Client: A phenylalanine on one strand of my target, a WG repeat-containing protein from Alcaligenes, is surrounded by side chains from my 64-residue minibinder.

The target sequence is: MVLLPVFSPIAQGQSLIQDEQGWVYVNERGEAVLRPFIYDNGPDYFEEGLARFVAKGKMGFHDQSLKIWIPARYDFAFPFVDGKAKVGMDCKLIPHGEHHSVHCQHWENISNPLTAPKDQPEN

The starting binder is: DNVYVYIYPLPGGKELLVAWDDDTKTLMVFLNGKLLTKEEQQEYRDIVAKALRLAERDKAAARQ

Predicted complex (target, then binder):
Amino acid sequence: MVLLPVFSPIAQGQSLIQDEQGWVYVNERGEAVLRPFIYDNGPDYFEEGLARFVAKGKMGFHDQSLKIWIPARYDFAFPFVDGKAKVGMDCKLIPHGEHHSVHCQHWENISNPLTAPKDQPEN
Amino acid sequence: DNVYVYIYPLPGGKELLVAWDDDTKTLMVFLNGKLLTKEEQQEYRDIVAKALRLAERDKAAARQ
Repeated sequence: MVLLPVFSPIAQGQSLIQDEQGWVYVNERGEAVLRPFIYDNGPDYFEEGLARFVAKGKMGFHDQSLKIWIPARYDFAFPFVDGKAKVGMDCKLIPHGEHHSVHCQHWENISNPLTAPKDQPEN
Repeated sequence: DNVYVYIYPLPGGKELLVAWDDDTKTLMVFLNGKLLTKEEQQEYRDIVAKALRLAERDKAAARQ
């Protein structure tokens, strides 16, 4: 029986709180460790072991232990899907009345470092 | 580098984000940042179809 919802497995001694700047992961001493990307009402979801975070207006990715695997350098980042994430640089939001579009001067795919092949086929 | 992204406000302060990656022919749909399965996308199929038509129009305009 699940006693609590499992939204984000957090490493030992780390917790997620709200401060005056928003949501922040803190260590056992209450010191800020990492600010997750916030979409709407809460911290970003983990997809394929990684979640987005924001630092100085740029996006990067961290794991459940709050280790940063991809530094904050992108203006826009999608979650990982099938081992890759599409990320954008020099982006702007363009209104069109009923919707907005996002235009970036550069997009690239980055590979999930957690799922990169480590071994050759055995045998 | 042919990624087309459209963000549609929904009732209740929600947002639907539709992204088409023309290089990989991949559609992603997010509701308030959560990636939707194909089954979950069906509720928003009219918006998704509209966004895909915009992506085709924008793709054609970019190739002039």

How do they meet?

Consultant: Every structure and binding outcome here is a model's prediction, not a measurement. That ring is target Phe78, covered by binder Leu17, Ala19, Met28 and Phe30. The binder's first strand pairs with a target strand through backbone hydrogen bonds, Val5 to target Val102 and Ile7 to target His100. Binder Asp21 and Lys50 form salt bridges with target Lys86 and Glu98, respectively. Each variant is compared with the baseline, meaning the best design so far.

Client: What happens with Pro9Leu, Leu17Arg and Asn32Ser in the binder?

Consultant: This variant is less likely to bind, by the model. Originally, Pro9 grazes target Glu98 and His99, Leu17 rests on target Phe78, and Asn32 meets target Tyr39. The variant cannot be placed reliably. Burying arginine's charge beside Phe78 may be costly, but that swap isn't isolated.

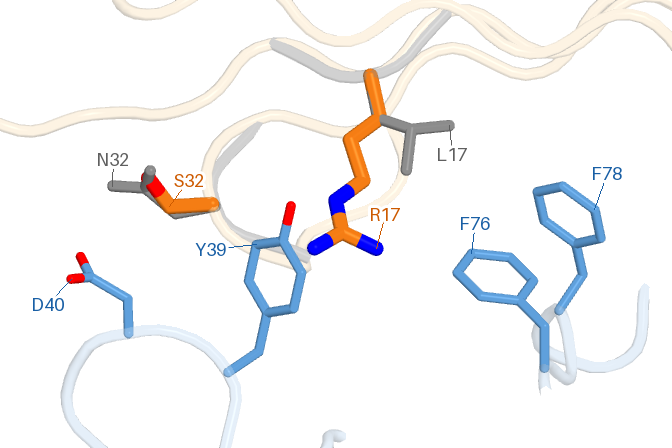
Asn32Ser and Leu17Arg are overlaid on the earlier pose near target Tyr39 and Phe78, with old side chains gray, new ones orange and target residues blue. Throughout, dashed lines are the polar contacts of just the one model drawn; the discussion ignores those that don't recur across predictions.

Client: And Ile7Val, Tyr8Ile and Glu15Lys?

Consultant: Predicted binding is about the same, so the baseline stays. Val7 keeps the bond to target His100, which uses backbone atoms. Ile8 only brushes target His99, and binder Tyr6 leaves it, while Val5 gains target Phe76. Neither side chain at position 15 makes steady contact, perhaps why reversing its charge is tolerated.

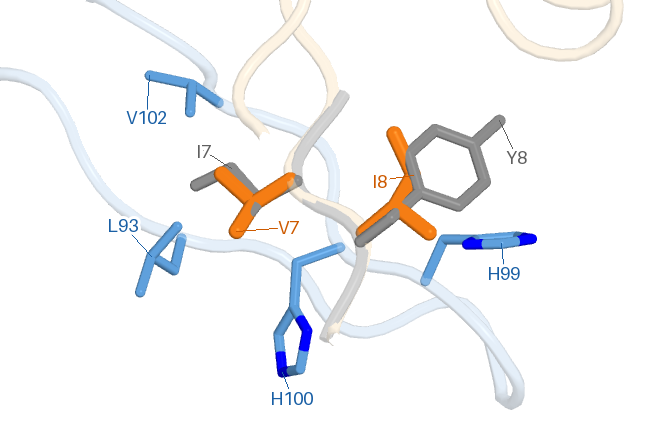
Ile7Val and Tyr8Ile appear near target His99 and His100, with the old binder overlaid on the new pose.

Client: What about Met28Thr, on the third strand?

Consultant: The swap is computed to be neutral and isn't kept. Threonine loses methionine's contact with target Phe78, while binder Phe30 picks up target Val81. The long side chain seems dispensable here.

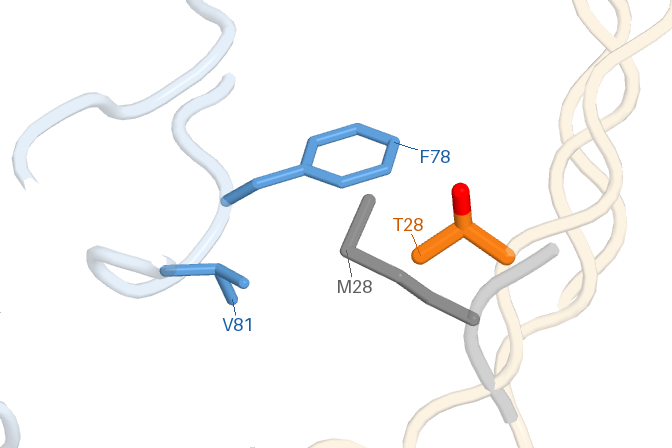
Met28Thr is shown with target Phe78 and Val81.

Client: How does Tyr8Phe fare?

Consultant: It is about as likely to bind, by the model, and Tyr8 stays. Either ring lies against target His99, suggesting the hydroxyl adds little, although binder Tyr6 loses its own contact there.

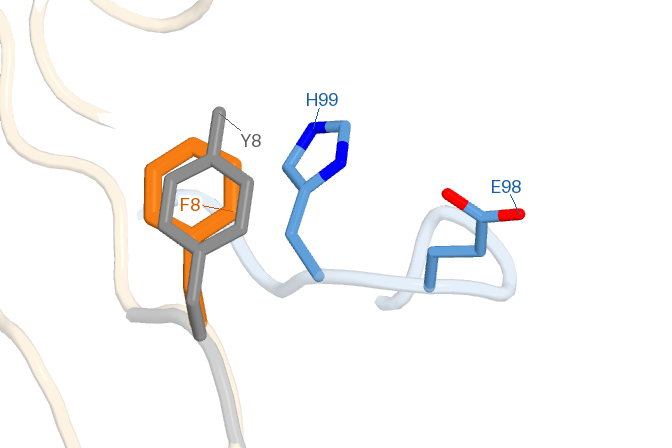
Tyr8Phe sits beside target Glu98 and His99.

Client: Suppose Ile7Tyr, Phe30Trp and Leu54Val come together?

Consultant: That is expected to be a weaker binder, and it is dropped. In the baseline, Ile7 pairs with target His100, Phe30 covers target Phe78 and Pro79, and Leu54 reaches target His99 from the helix. No dependable arrangement emerges afterward. The larger rings might crowd the interface, or valine might fall short.

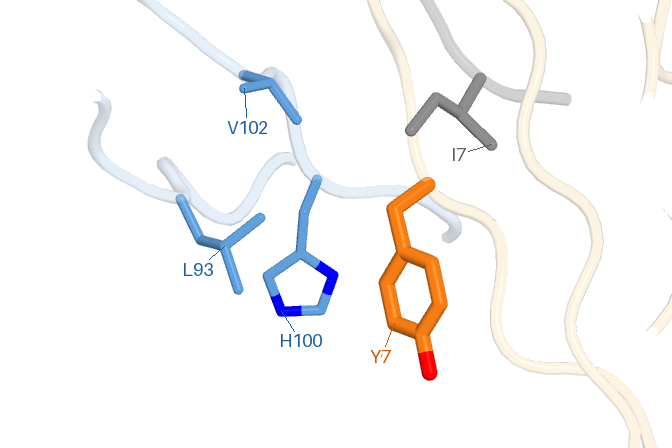
Ile7Tyr is drawn with target Leu93, His100 and Val102.

Client: What does Lys34Tyr do?

Consultant: Expected binding hardly changes, so Lys34 remains. This loop lysine skims target Tyr45, whereas tyrosine settles against both Tyr45 and target Tyr39. Added contact alone doesn't ensure a predicted gain.

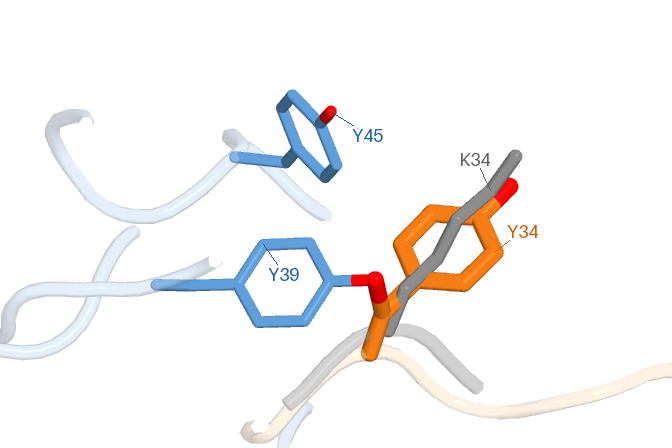
Lys34Tyr appears alongside target Tyr39 and Tyr45.

Client: And Tyr8Val, Phe30His and Lys34Leu?

Consultant: The combination is computed to be strongly unfavorable. The old side chains meet target His99, the Phe78 and Pro79 patch, and the edge of Tyr45, respectively; where the new ones sit is uncertain. Polar histidine may suit that nonpolar patch poorly, though any of these swaps could contribute.

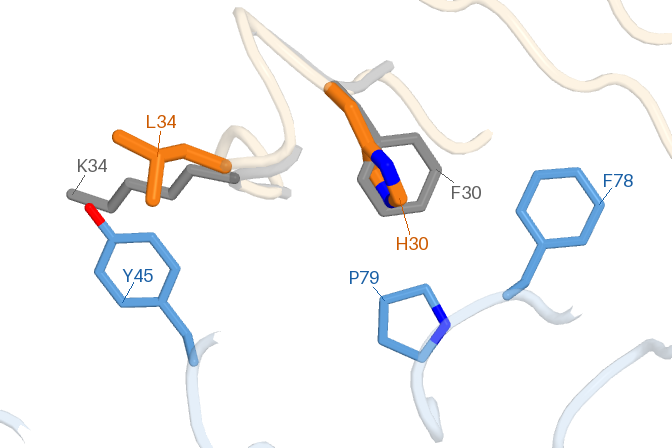
Phe30His and Lys34Leu are superimposed on the earlier pose by target Tyr45, Phe78 and Pro79.

Client: What about Tyr8Ile alone?

Consultant: By the model, it is no more or less likely to bind, and the baseline holds. Isoleucine gives up most of the ring's contact with target His99. Binder Tyr6 also leaves His99, and Asn32 leaves target Tyr39. Position 8 apparently doesn't require a ring.

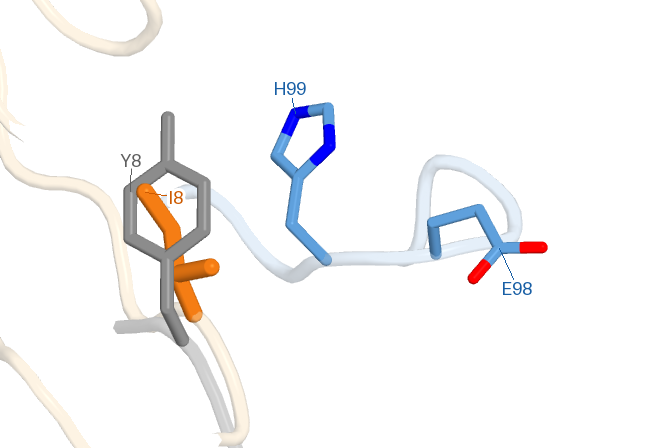
Tyr8Ile is pictured with target Glu98 and His99.

Client: How do Glu15Ile, Phe30Tyr and Lys50Thr turn out?

Consultant: Together they are computed to be neutral, so none is retained. Ile15 gains contact with target Tyr39, Tyr30 covers target Phe78 and Pro79 as phenylalanine does, and binder Val3 reaches Phe78. Thr50 forfeits the salt bridge to target Glu98. Either that bridge matters little or the gains offset it.

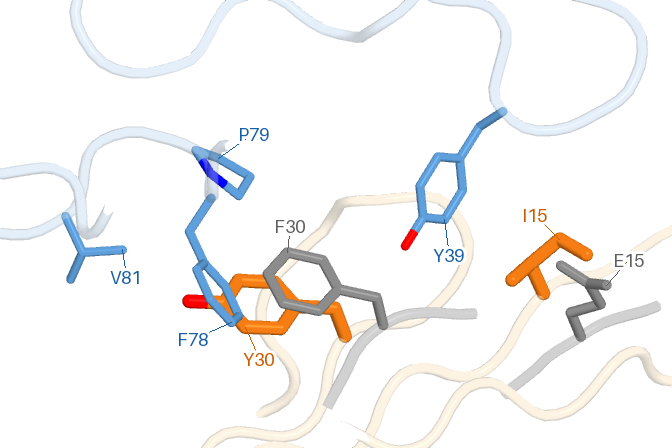
Phe30Tyr and Glu15Ile are shown among target Tyr39, Phe78 and Pro79.

Client: What happens with Asn32Lys?

Consultant: This variant is more likely to bind, by the model, and becomes the baseline. Position 32 shifts from target Tyr39 to Tyr45. The binder's second strand also engages the target loop: Gly13 and Glu15 make backbone hydrogen bonds to Asn41 and Tyr39, respectively, and Lys14 leans on Asp40. Lysine may suit this acidic neighborhood while freeing Tyr39 for the strand.

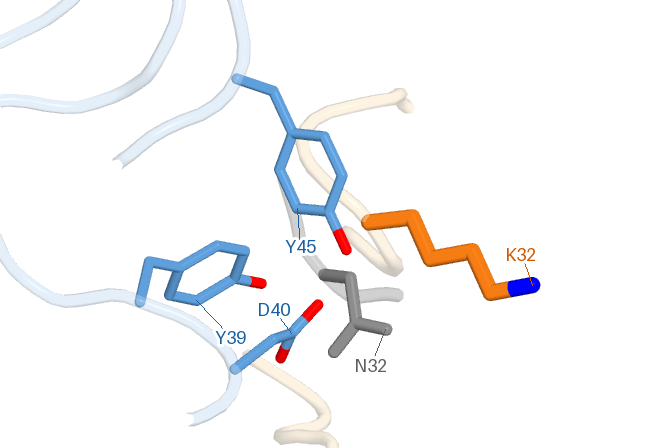
Asn32Lys appears near target Tyr39, Asp40 and Tyr45, with the old binder overlaid on the new pose.

Client: And Asp1Gln, Glu15Gln and Lys32Gly?

Consultant: A weaker binder is expected, so these are set aside. Gln1 loses aspartate's hydrogen bond to the backbone of target Trp107. Position 15 loses its backbone bonds to target Tyr39 and Asp40, Gly32 scarcely reaches target Tyr45, and binder Gly13 releases target Asn41. Removing lysine plausibly loosens the hold on that loop, but the other swaps cloud the cause.

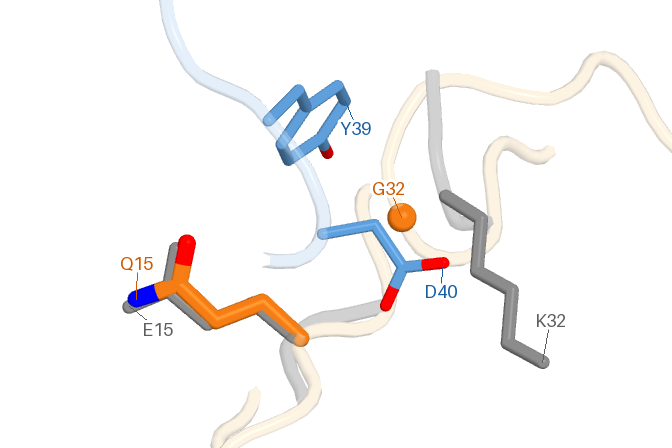
Lys32Gly and Glu15Gln are drawn by target Tyr39 and Asp40, with the old binder superimposed on the new pose.

Client: What does Lys34Met do?

Consultant: It is computed to be unfavorable, and lysine stays. In this baseline, Lys34 forms a salt bridge with target Glu47. Methionine lies against target Tyr45 instead, and binder residues 13 to 15 lose contacts with target Tyr39, Asp40 and Asn41. The charge seems to matter once that loop is engaged, which could explain why Lys34Tyr is tolerated in the starting design.

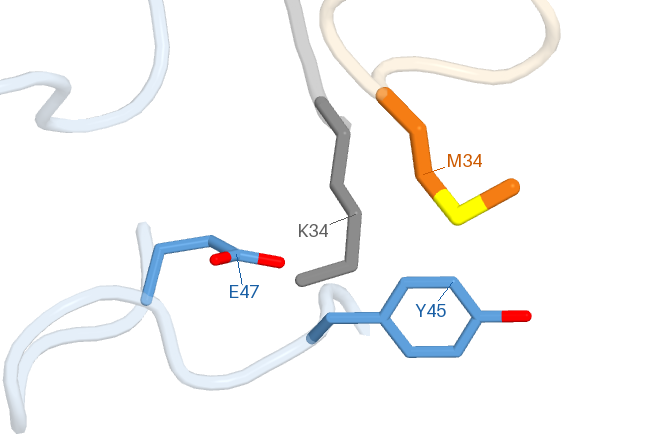
Lys34Met is shown beside target Tyr45 and Glu47.

Client: How about Val5Arg?

Consultant: The model makes this variant far less likely to bind. Val5 nestles among target Phe78, Val102 and Trp107 while bonding to Val102's backbone. With arginine, no trustworthy complex is predicted. A long, charged side chain probably cannot fit this hydrophobic pocket without disturbing the strand pairing.

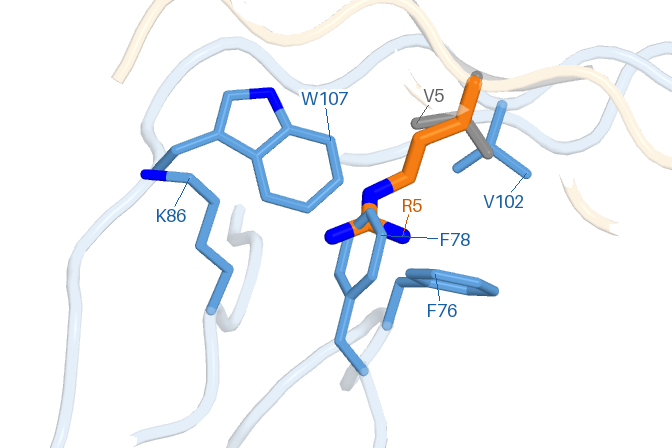
Val5Arg is overlaid on the earlier pose amid target Phe78, Val102 and Trp107.

Client: What of Asp1Asn, Tyr8Trp and Glu15Gln?

Consultant: This is expected to be a stronger binder, and all three swaps enter the baseline. Asn1 loses the hydrogen bond to target Trp107 and only grazes it. Trp8 keeps a ring against target His99. Gln15 preserves the backbone bonds to target Tyr39 and Asp40, rests against Tyr39, and removes a negative charge near Asp40. Relieving that repulsion may help, but Glu15Gln also occurs in the unfavorable Gly32 variant and cannot take sole credit.

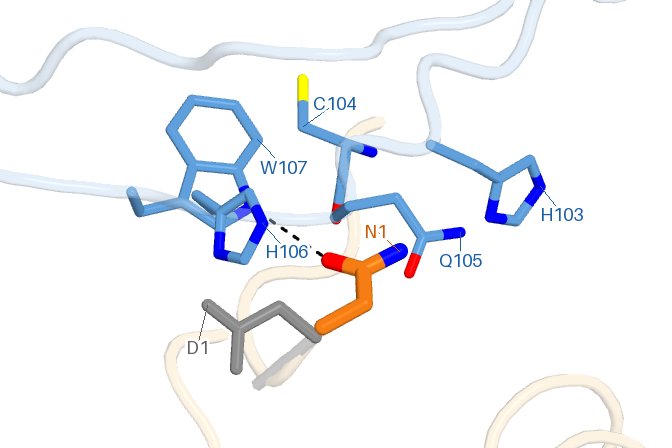
Asp1Asn is pictured near target Cys104, Gln105 and Trp107.

Client: And Val3Ala, Phe30Ala and Leu54Met?

Consultant: Those swaps are computed to be unfavorable and are discarded. Ala3 still meets target Lys86 and Trp107, and Met54 still meets target His99. Ala30, however, loses the ring's hold on target Phe78, Pro79 and Val81, and contacts with target Asp40 and Tyr45 recede too. The missing ring is the likeliest cause; gains elsewhere, including a salt bridge from binder Asp23 to Lys86, don't compensate.

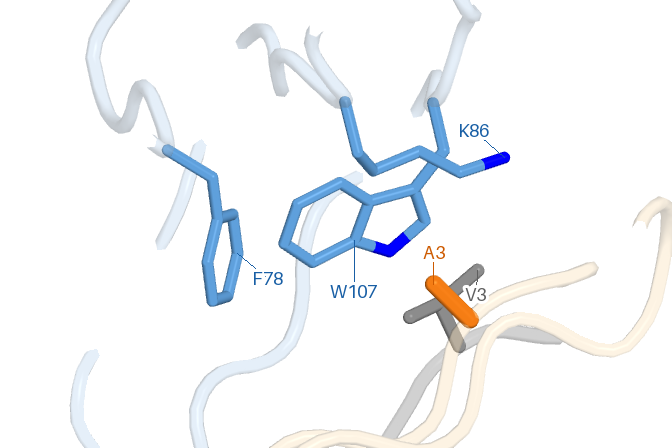
Val3Ala appears with target Phe78, Lys86 and Trp107.

Client: What comes of Tyr6Met, Ile7Ala and Leu35Ser?

Consultant: A much weaker binder is expected, leaving the baseline in place. Beforehand, Tyr6 touches target Ser101, Ile7 meets target Phe76 and His100, and Leu35 covers target Val81. The variant's placement is unresolved. Stripping nonpolar bulk from both strand and loop may be responsible, and alanine also favors strands less than isoleucine does.

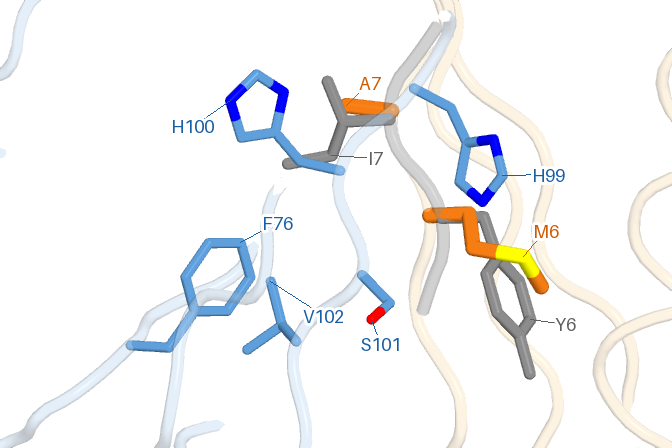
Ile7Ala and Tyr6Met are laid over the earlier pose near target Phe76, His100 and Ser101.

Client: How does Ala19Gly fare?

Consultant: It is far more likely to bind, by the model, and is carried forward. Alanine's methyl group, on the second strand, presses against target Phe78. Glycine hardly touches that ring, but binder Val3 and Met28 now close against it. Removing the methyl may make room for Phe78 to settle deeper among those neighbors.

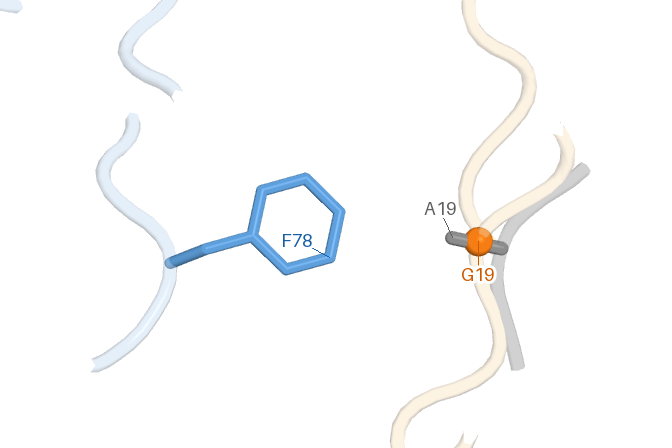
Ala19Gly is shown next to target Phe78.

Client: Which design is best overall?

Consultant: That one, carrying Asp1Asn, Tyr8Trp, Glu15Gln, Ala19Gly and Asn32Lys. It is expected to be a much stronger binder than the start, and its interface is predicted with confidence.

Its sequence is: NNVYVYIWPLPGGKQLLVGWDDDTKTLMVFLKGKLLTKEEQQEYRDIVAKALRLAERDKAAARQ

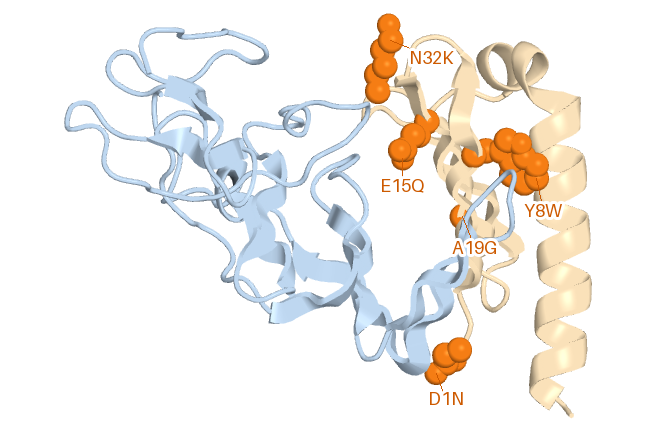
The whole final complex shows the target in pale blue and the binder in pale orange, with side chains that differ from the start as orange spheres.

Client: So what does this target want from a binder?

Consultant: The predictions favor a hydrophobic cradle with room for target Phe78: glycine at binder position 19, surrounded by Val3, Val5, Leu17, Met28 and Phe30. Tyrosine appears tolerated at 30. Binder positions 5 and 7 pair with the target strand and seem to prefer compact, branched, nonpolar side chains, while position 8 is permissive.

Along the target's acidic loop, they favor lysines at binder positions 32 and 34, with backbone hydrogen bonds from Gly13 and Gln15; a neutral side chain at 15 may help. They argue against arginine at 5 and against removing the charge at 34 once that loop is engaged. Less certainly, because the swaps come in groups, avoid arginine at 17, glycine at 32, tyrosine or alanine at 7, and alanine, histidine or tryptophan at 30.